Nanobody Mutations at a Histidine-Centered Site on Calpastatin

A histidine on a surface loop of the target, calpastatin, is the most distinctive residue of this site: in the starting model, both the framework and CDR2 of a 112-residue nanobody gather around it. All structures and binding effects described here come from computational prediction, and none has been measured.

Target sequence (possibly a single domain): MSDRHDLQRFVSAQETVWQQVIAELRSGHKRTHWMWFVFPQLQGLGHSAMARRYAISGLDEATAYLEHELLGSRLKTCCEIVNSLEGASVAQVFGHPDDLKFHSSMTLFAHVAGEQSPYQAALIKYFNGQEDAQTLRLLKQ

Starting nanobody: EVQLVESGGGLVQAGGSLRLSCVASGITLEDNYNAWYRQPPGNERDWVATINNDKTYYADSVKGRFTVSRDNAKNTLYLQMNSLEPEDTATYYCWDYDNNIWGQGTLVTVSS

The predicted pose of the binder on its target:
């Protein structure tokens, strides 16, 4: 079966930085620049070359991402680390504007994975259960 | 070559105003997050303001006094700083999120 969404783009991008991503998340402070391809967001939220390259095209691709053996497990792992942090706001962990990107990403994947997912847990812990309004608007179009 | 070049810093009395500029070359600022950060003497860089398309965001310490804007035709990011306070003394840096490119900074000194 070919990779109809080109999920390989995420695999390749993550391969070069994966250990750094995990170390930074465990420390509770993102320091290097990897947000687009570790916490992907829905298409239409950014228009730069990087934003378009790593945008998720819709619910079909988001589902495929979560079902991907490597990418799905990695997203779950990253999200669970963030959910385990004590005493930090999302702004302290990710900085601006990556805090906004985390919100949009967790909204997208919670929409696919459901209320018992770590992505929903992130929305509850860091955003009072509120979904990202821009992501919801784009999903309804 | 990709560069961000800040200008417009200087010495200003408390209560005064300055307008900082950041000209981008080699990249296009449009459709991206662009931000101003500042580094007070002896301290870490602090976020000041961000613009993405027509949305703007401000740190609480500058809200109501500073305005970030972008002129896409000139590929230039601006920070209008009003009602300046001595606490605003810092080196101000512009930042392009997608390319992770920082300018060299421009020093703003606010005298009491």
């Amino acid at each position: 079966m070919s990779d109809r969404h080109d999920l390989q783009r995420f695999v390749s991008a993550q391969e070069t930085v994966w250990q750094q991503v995990i170390a930074e998340l465990r420390s509770g402070h993102k320091r290097t620049h990897w947000m687009w391809f570790v916490f992907p967001q829905l298409q239409g939220l950014g228009h730069s070359a990087m934003a378009r390259r790593y945008a998720i095209s819709g619910l079909d691709e988001a589902t495929a991402y979560l079902e991907h053996e490597l990418l799905g497990s990695r997203l779950k792992t990253c999200c669970e680390i963030v959910n385990s942090l004590e005493g930090a706001s999302v702004a302290q962990v990710f900085g601006h504007p990556d805090d906004l990107k985390f919100h949009s990403s967790m909204t997208l994947f919670a929409h696919v994975a459901g209320e018992q997912s770590p992505y929903q847990a992130a929305l509850i812990k860091y955003f009072n259960g509120q979904e990202d309004a821009q992501t919801l608007r784009l999903l309804k179009q | 070559e990709v560069q961000l070049v800040e200008s417009g810093g200087g010495l200003v009395q408390a209560g005064g105003s300055l307008r900082l500029s950041c000209v981008a070359s080699g990249i296009t600022l449009e459709d991206n997050y662009n931000a101003w950060y500042r580094q007070p003497p002896g301290n870490e860089r602090d976020w000041v303001a961000t613009i993405n398309n027509d949305k703007t965001y401000y740190a609480d310490s500058v809200k109501g006094r500073f305005t970030v804007s972008r002129d896409n035709a000139k590929n230039t990011l601006y920070l209008q700083m009003n009602s300046l306070e001595p606490e605003d003394t810092a080196t101000y840096y512009c930042w392009d999120y997608d390319n992770n490119i920082w300018g060299q900074g421009t020093l703003v000194t606010v005298s009491s």

Residues are numbered sequentially along each chain, without an antibody numbering scheme. The histidine is target His96, which is met by binder Tyr37, Trp47, Thr50 and Tyr57. Next to it lie target Pro97 and a helix bearing Asp98, Leu100 and Lys101. Other target loops supply His33 and Trp36, which face CDR3, and the stretch from Leu45 to Ser48. Each round mutates the best design so far and is judged against it.

1. Asp98→His, in CDR3, is computed to be strongly unfavorable. The binder's aspartate hydrogen-bonds to target Ser48 and rests against it, whereas the histidine variant yields no reliable binding pose. A short carboxylate is a good acceptor for a serine hydroxyl, and a larger, mostly neutral ring probably cannot reproduce that arrangement.

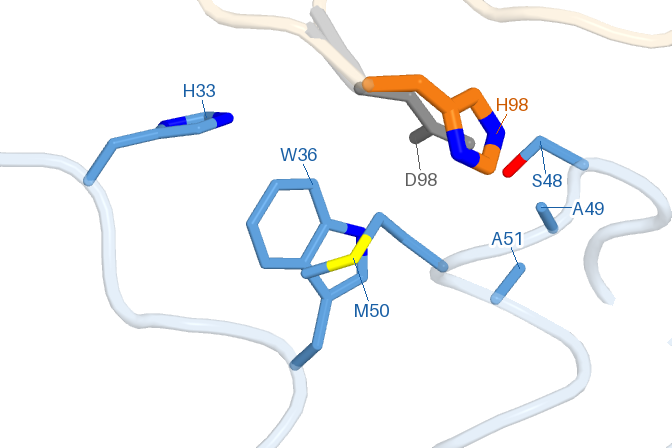
Asp98→His laid onto the earlier pose near target Trp36 and Ser48, with the old side chain gray, the new one orange and target residues blue. In every panel, a dashed line is a polar contact in that particular model; only those that persist from model to model count as bonds in the text.

2. Asp98→Tyr also comes out as highly unfavorable in the computation. The aspartate's bond to target Ser48 gives way to a complex that cannot be placed with confidence. Tyrosine can form hydrogen bonds, but it has no charge and carries its hydroxyl much farther from the backbone, which may put it out of register with the serine.

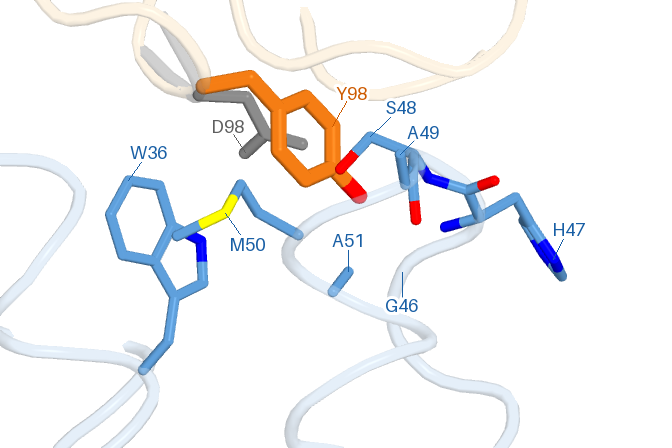
Asp98→Tyr overlaid on the earlier pose, beside target Trp36, His47 and Ser48.

3. For Asp98→Asn, the computed effect is again very unfavorable. Asparagine nearly matches aspartate in size and shape, yet no dependable pose remains to show it meeting target Ser48. Bulk therefore cannot be the whole explanation at this position, and the negative charge, or the carboxylate's particular strength as an acceptor, seems to matter.

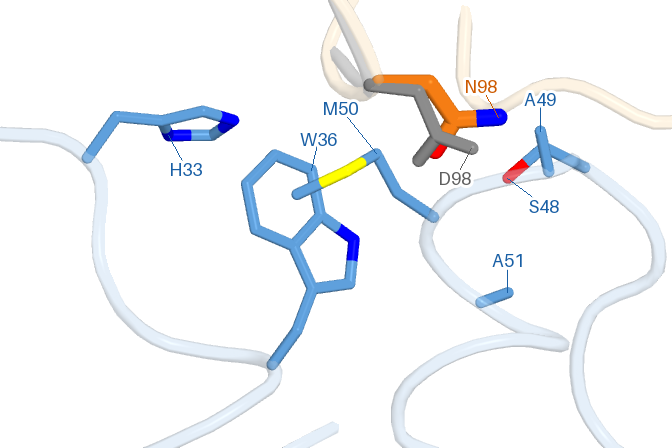
Asp98→Asn superimposed on the earlier pose, with target His33, Trp36 and Ser48.

4. Tyr57→Arg, in CDR2, is computed to be unfavorable by a wide margin. The tyrosine lies against target His96 and Leu100, while the arginine variant has no well-defined placement. An aromatic face suits an imidazole ring and a leucine side chain, and a flexible, charged residue is presumably a poor cover for them.

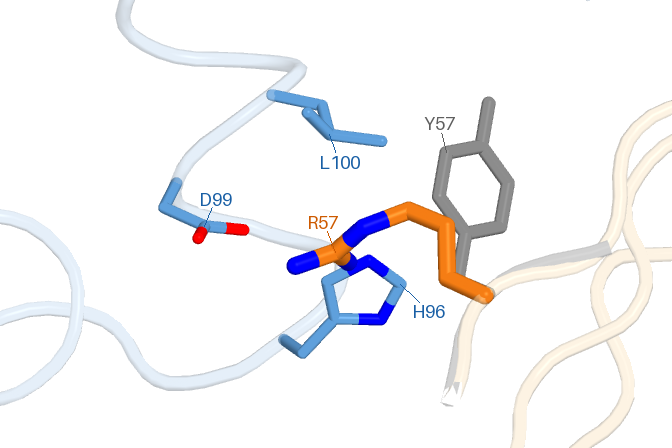
Tyr57→Arg laid onto the earlier pose, near target His96, Asp99 and Leu100.

5. A large unfavorable effect is computed for Tyr33→Lys in CDR1. Binder Tyr33 packs against target Pro97 and Lys101, and with lysine the pose becomes uncertain. Proline rings pair well with aromatic faces, so losing the ring is a likely cost. The new positive charge may also be unwelcome so close to the target's own lysine.

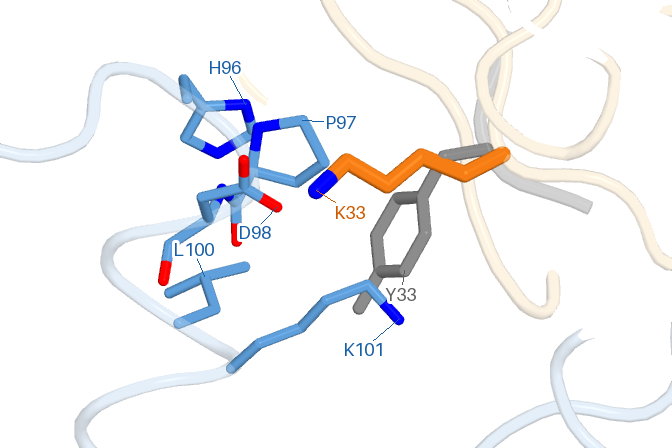
Tyr33→Lys overlaid on the earlier pose, beside target Pro97, Leu100 and Lys101.

6. Asp98→Leu is computed to be unfavorable, though less severely than the earlier substitutions of this binder residue. Leucine has a similar branched shape but cannot hydrogen-bond to target Ser48, and again no trustworthy pose emerges. The contacts do not explain the milder penalty. Every replacement so far removes the carboxylate, and the binder keeps its aspartate.

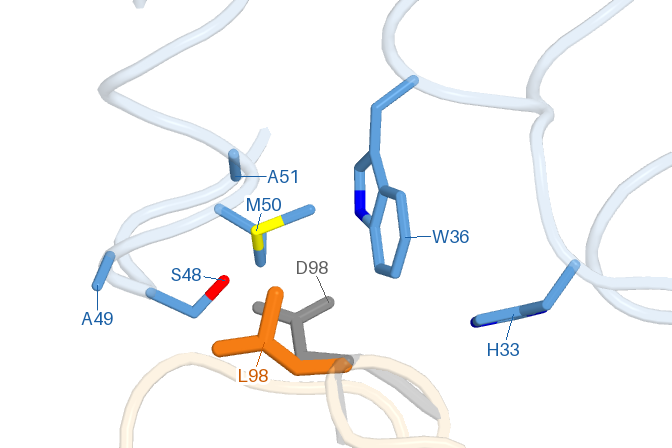
Asp98→Leu superimposed on the earlier pose, near target Trp36, Ser48 and Met50.

7. Computation finds Asn100→Val, in CDR3, sharply unfavorable. The binder's asparagine leans on target His33, and the valine variant gives no secure placement. Valine is nonpolar and branches close to the backbone, so it could either suit the histidine poorly or alter the shape of the CDR3 loop.

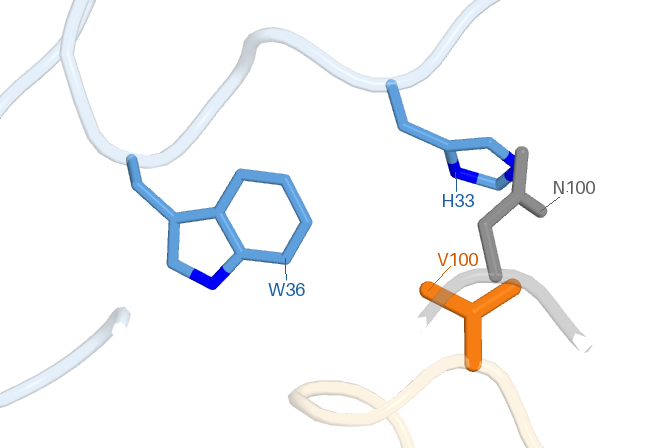
Asn100→Val, shown with target His33 and Trp36.

8. Asn52→His, in CDR2, is computed to be favorable. Asparagine and histidine alike only graze target Leu45, and elsewhere binder Trp95 loses its contact with target Pro97. These contacts do not account for the gain, which may reflect a subtle change in how CDR2 sits. His52 is carried forward in the best design so far.

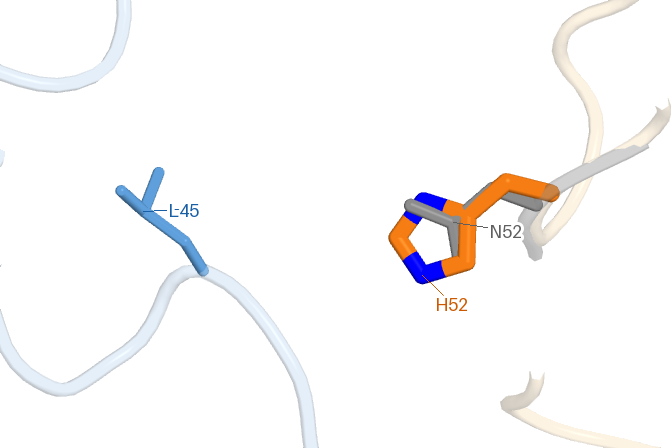
Asn52→His, shown with target Leu45.

9. With Tyr57→Asn, the computed outcome is heavily unfavorable. The tyrosine's packing against target His96 and Leu100 is replaced by an unresolved binding mode. Since both a long, charged side chain and a short, neutral one fare badly here, the shared cause is probably the loss of the broad aromatic surface.

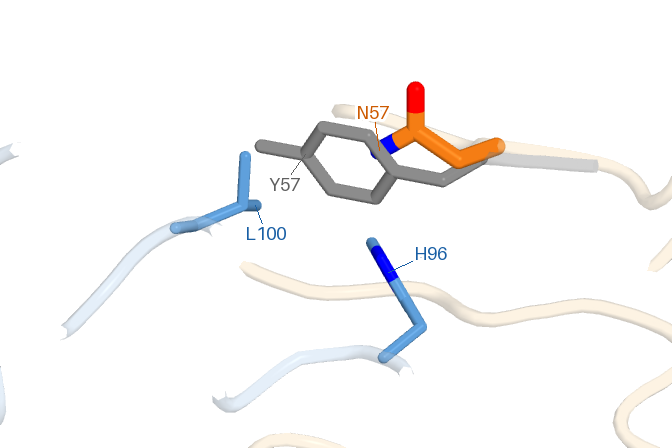
Tyr57→Asn, beside target His96 and Leu100.

10. Tyr97→Arg, in CDR3, is computed to be very unfavorable. Binder Tyr97 nestles among target His33, Trp36, Pro97, Asp98 and Lys101, hydrogen-bonding to that aspartate and making a backbone hydrogen bond with His33. Arginine might in principle pair with target Asp98, but no convincing pose is found. It probably fills this partly aromatic hollow poorly, and it would bring a positive charge near Lys101.

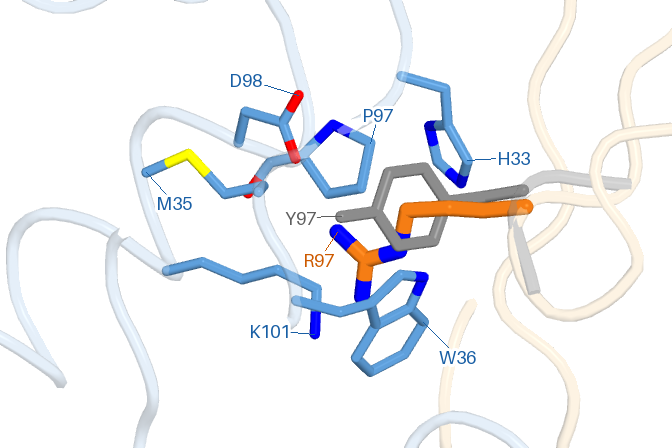
Tyr97→Arg laid onto the earlier pose, among target His33, Trp36, Pro97, Asp98 and Lys101.

11. The computed result of Tyr97→Leu is likewise strongly unfavorable, and the pose is again unreliable. Leucine retains hydrophobic character but lacks both the flat ring that lies among target His33, Trp36 and Pro97 and a hydroxyl to offer target Asp98. Together with the arginine result, this suggests that neither length nor hydrophobicity alone can stand in for tyrosine.

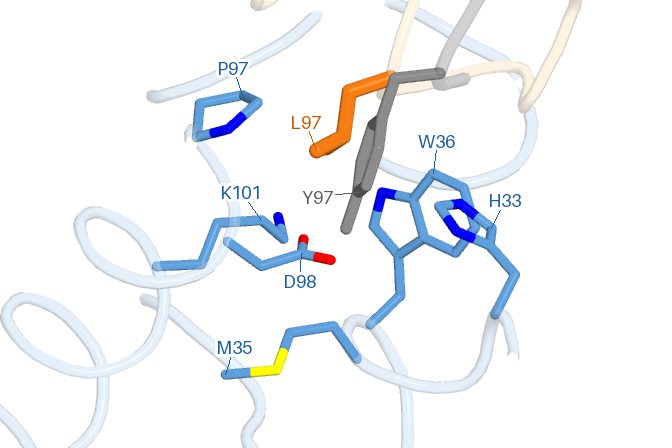
Tyr97→Leu, surrounded by target His33, Trp36, Pro97, Asp98 and Lys101.

12. Asn100→Thr carries a large unfavorable effect in the computation. Where the binder's asparagine touches target His33, the threonine variant leaves no credible arrangement to inspect. Threonine is shaped like valine but has a hydroxyl, so merely restoring some polarity appears insufficient.

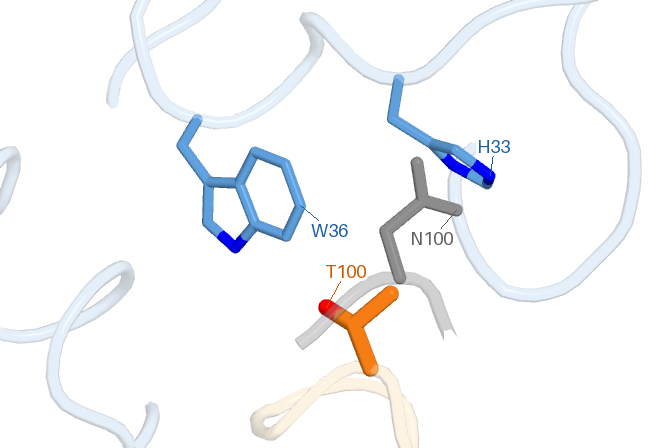
Asn100→Thr, near target His33 and Trp36.

13. Asn100→Leu, too, is computed to be deeply unfavorable, with the asparagine's contact on target His33 giving way to an uncertain pose. Leucine branches at the same carbon as asparagine, so branching near the backbone cannot explain all the losses at this position. The amide itself may be needed, either against the histidine or to hold CDR3 in shape.

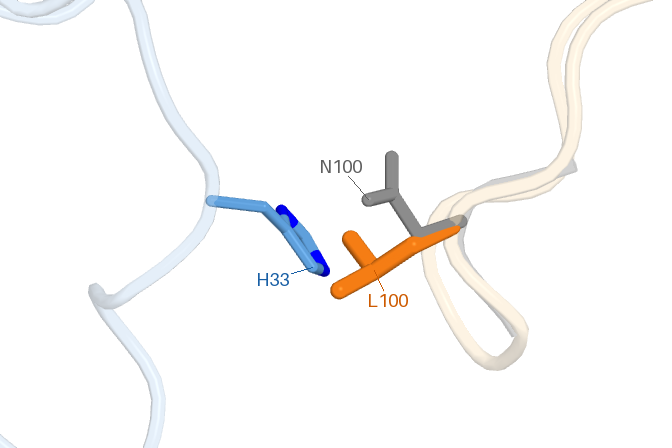
Asn100→Leu overlaid on the earlier pose, beside target His33.

14. Thr50→Ala, in CDR2, is computed to be unfavorable. The threonine touches target His96 and hydrogen-bonds to it, whereas alanine makes no lasting contact, and binder Tyr37 also loses its bond to the His96 backbone. The interface rearranges: binder Tyr33 now packs against and hydrogen-bonds to His96, and binder Asn53 bonds to the backbone of target Leu45. These new contacts apparently do not repay the loss of the original hold on the histidine, and Thr50 stays.

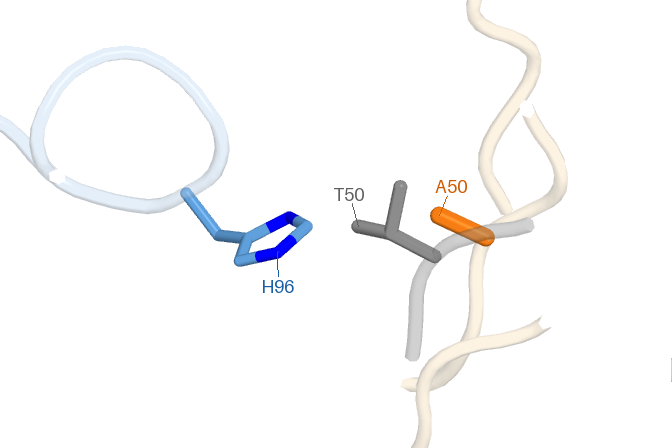
Thr50→Ala, shown with target His96.

15. A favorable effect is computed for Asp31→Val in CDR1. The aspartate rests only on target His47, while valine lies against both His47 and Ser48. A compact nonpolar side chain plausibly fits this stretch of loop more snugly, without the cost of partly burying a charge. Val31 joins His52 in the best design so far.

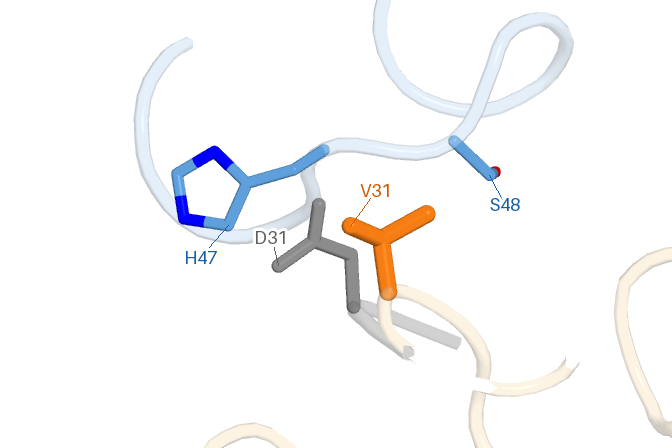
Asp31→Val, beside target His47 and Ser48.

16. Val31→Ser is computed to be unfavorable. Serine trades the valine's packing against target His47 and Ser48 for a hydrogen bond to the His47 backbone. Elsewhere, binder His52 bonds to the backbone of target Leu45, binder Tyr33 and Lys55 pick up target Lys101 and Gln134 respectively, and binder Trp95 leaves target His33. Valine outperforms both aspartate and serine, which suggests that nonpolar packing is worth more here than polar bonding, and it is retained.

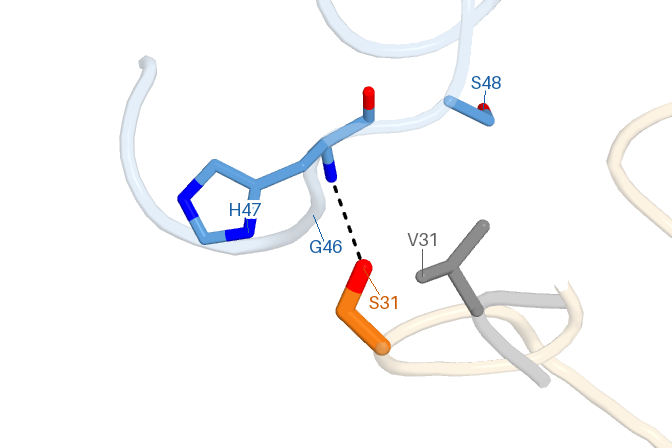
Val31→Ser, near target Gly46, His47 and Ser48.

17. The computation rates Tyr33→Trp as favorable. In the best design so far, binder Tyr33 packs only against target Pro97. Tryptophan keeps that contact and extends to target Leu100, although binder Trp95 loses touch with target His33. The larger ring probably covers more of the nonpolar patch formed by the proline and leucine, a reading consistent with the poor result for lysine. Trp33 is carried forward.

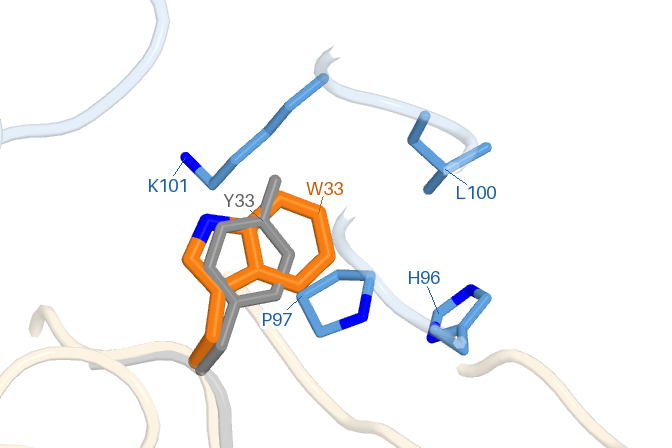
Tyr33→Trp, with target His96, Pro97, Leu100 and Lys101.

18. Thr28→Ser, in CDR1, is computed to be essentially neutral. Neither side chain maintains contact with the target, so removing a methyl group would be expected to matter little. The binder keeps Thr28.

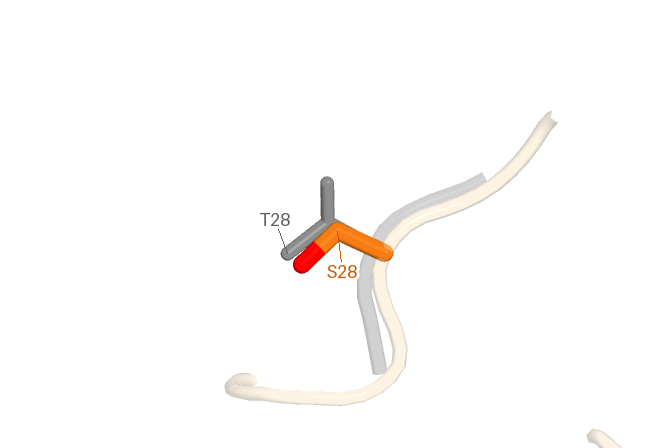
Thr28→Ser, with no target residue close enough to be drawn.

The best design overall is that of round 17, which carries Asp31→Val + Tyr33→Trp + Asn52→His. It is computed to be far more favorable than the starting nanobody, and its interface is predicted with confidence.

Final nanobody: EVQLVESGGGLVQAGGSLRLSCVASGITLEVNWNAWYRQPPGNERDWVATIHNDKTYYADSVKGRFTVSRDNAKNTLYLQMNSLEPEDTATYYCWDYDNNIWGQGTLVTVSS

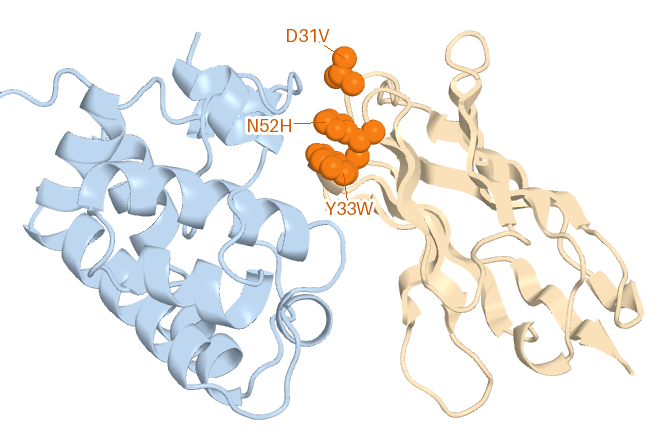
The whole final complex, with the target pale blue, the binder pale orange and the side chains that differ from the start shown as orange spheres.

The predictions favor a binder that surrounds target His96 and covers the nonpolar surface beside it with aromatic rings. At the histidine, binder Thr50 supplies a small hydrogen-bonding side chain, Tyr37 bonds to the backbone, and Trp47 and Tyr57 provide packing, although the framework residues Tyr37 and Trp47 were never varied. Target Pro97 and Leu100 are best served by a large aromatic at binder position 33, where tryptophan is preferred. In CDR3, the models favor tyrosine at binder position 97 for the hollow around target His33, Trp36 and Asp98, a carboxylate at 98 for target Ser48, and asparagine at 100 against target His33. A compact hydrophobic residue at binder position 31 suits target His47 and Ser48, and histidine is favored at 52 for reasons the contacts leave open.

The same predictions argue against replacing the aromatics at binder positions 33, 57 and 97 with charged or smaller nonaromatic side chains, removing the hydroxyl at 50, or placing a small polar residue at 31. Binder Asp98 and Asn100 tolerate none of the substitutes tried, even those of similar size. The computed gains come in CDR1 and CDR2, with the CDR3 sequence and the residues holding target His96 left intact.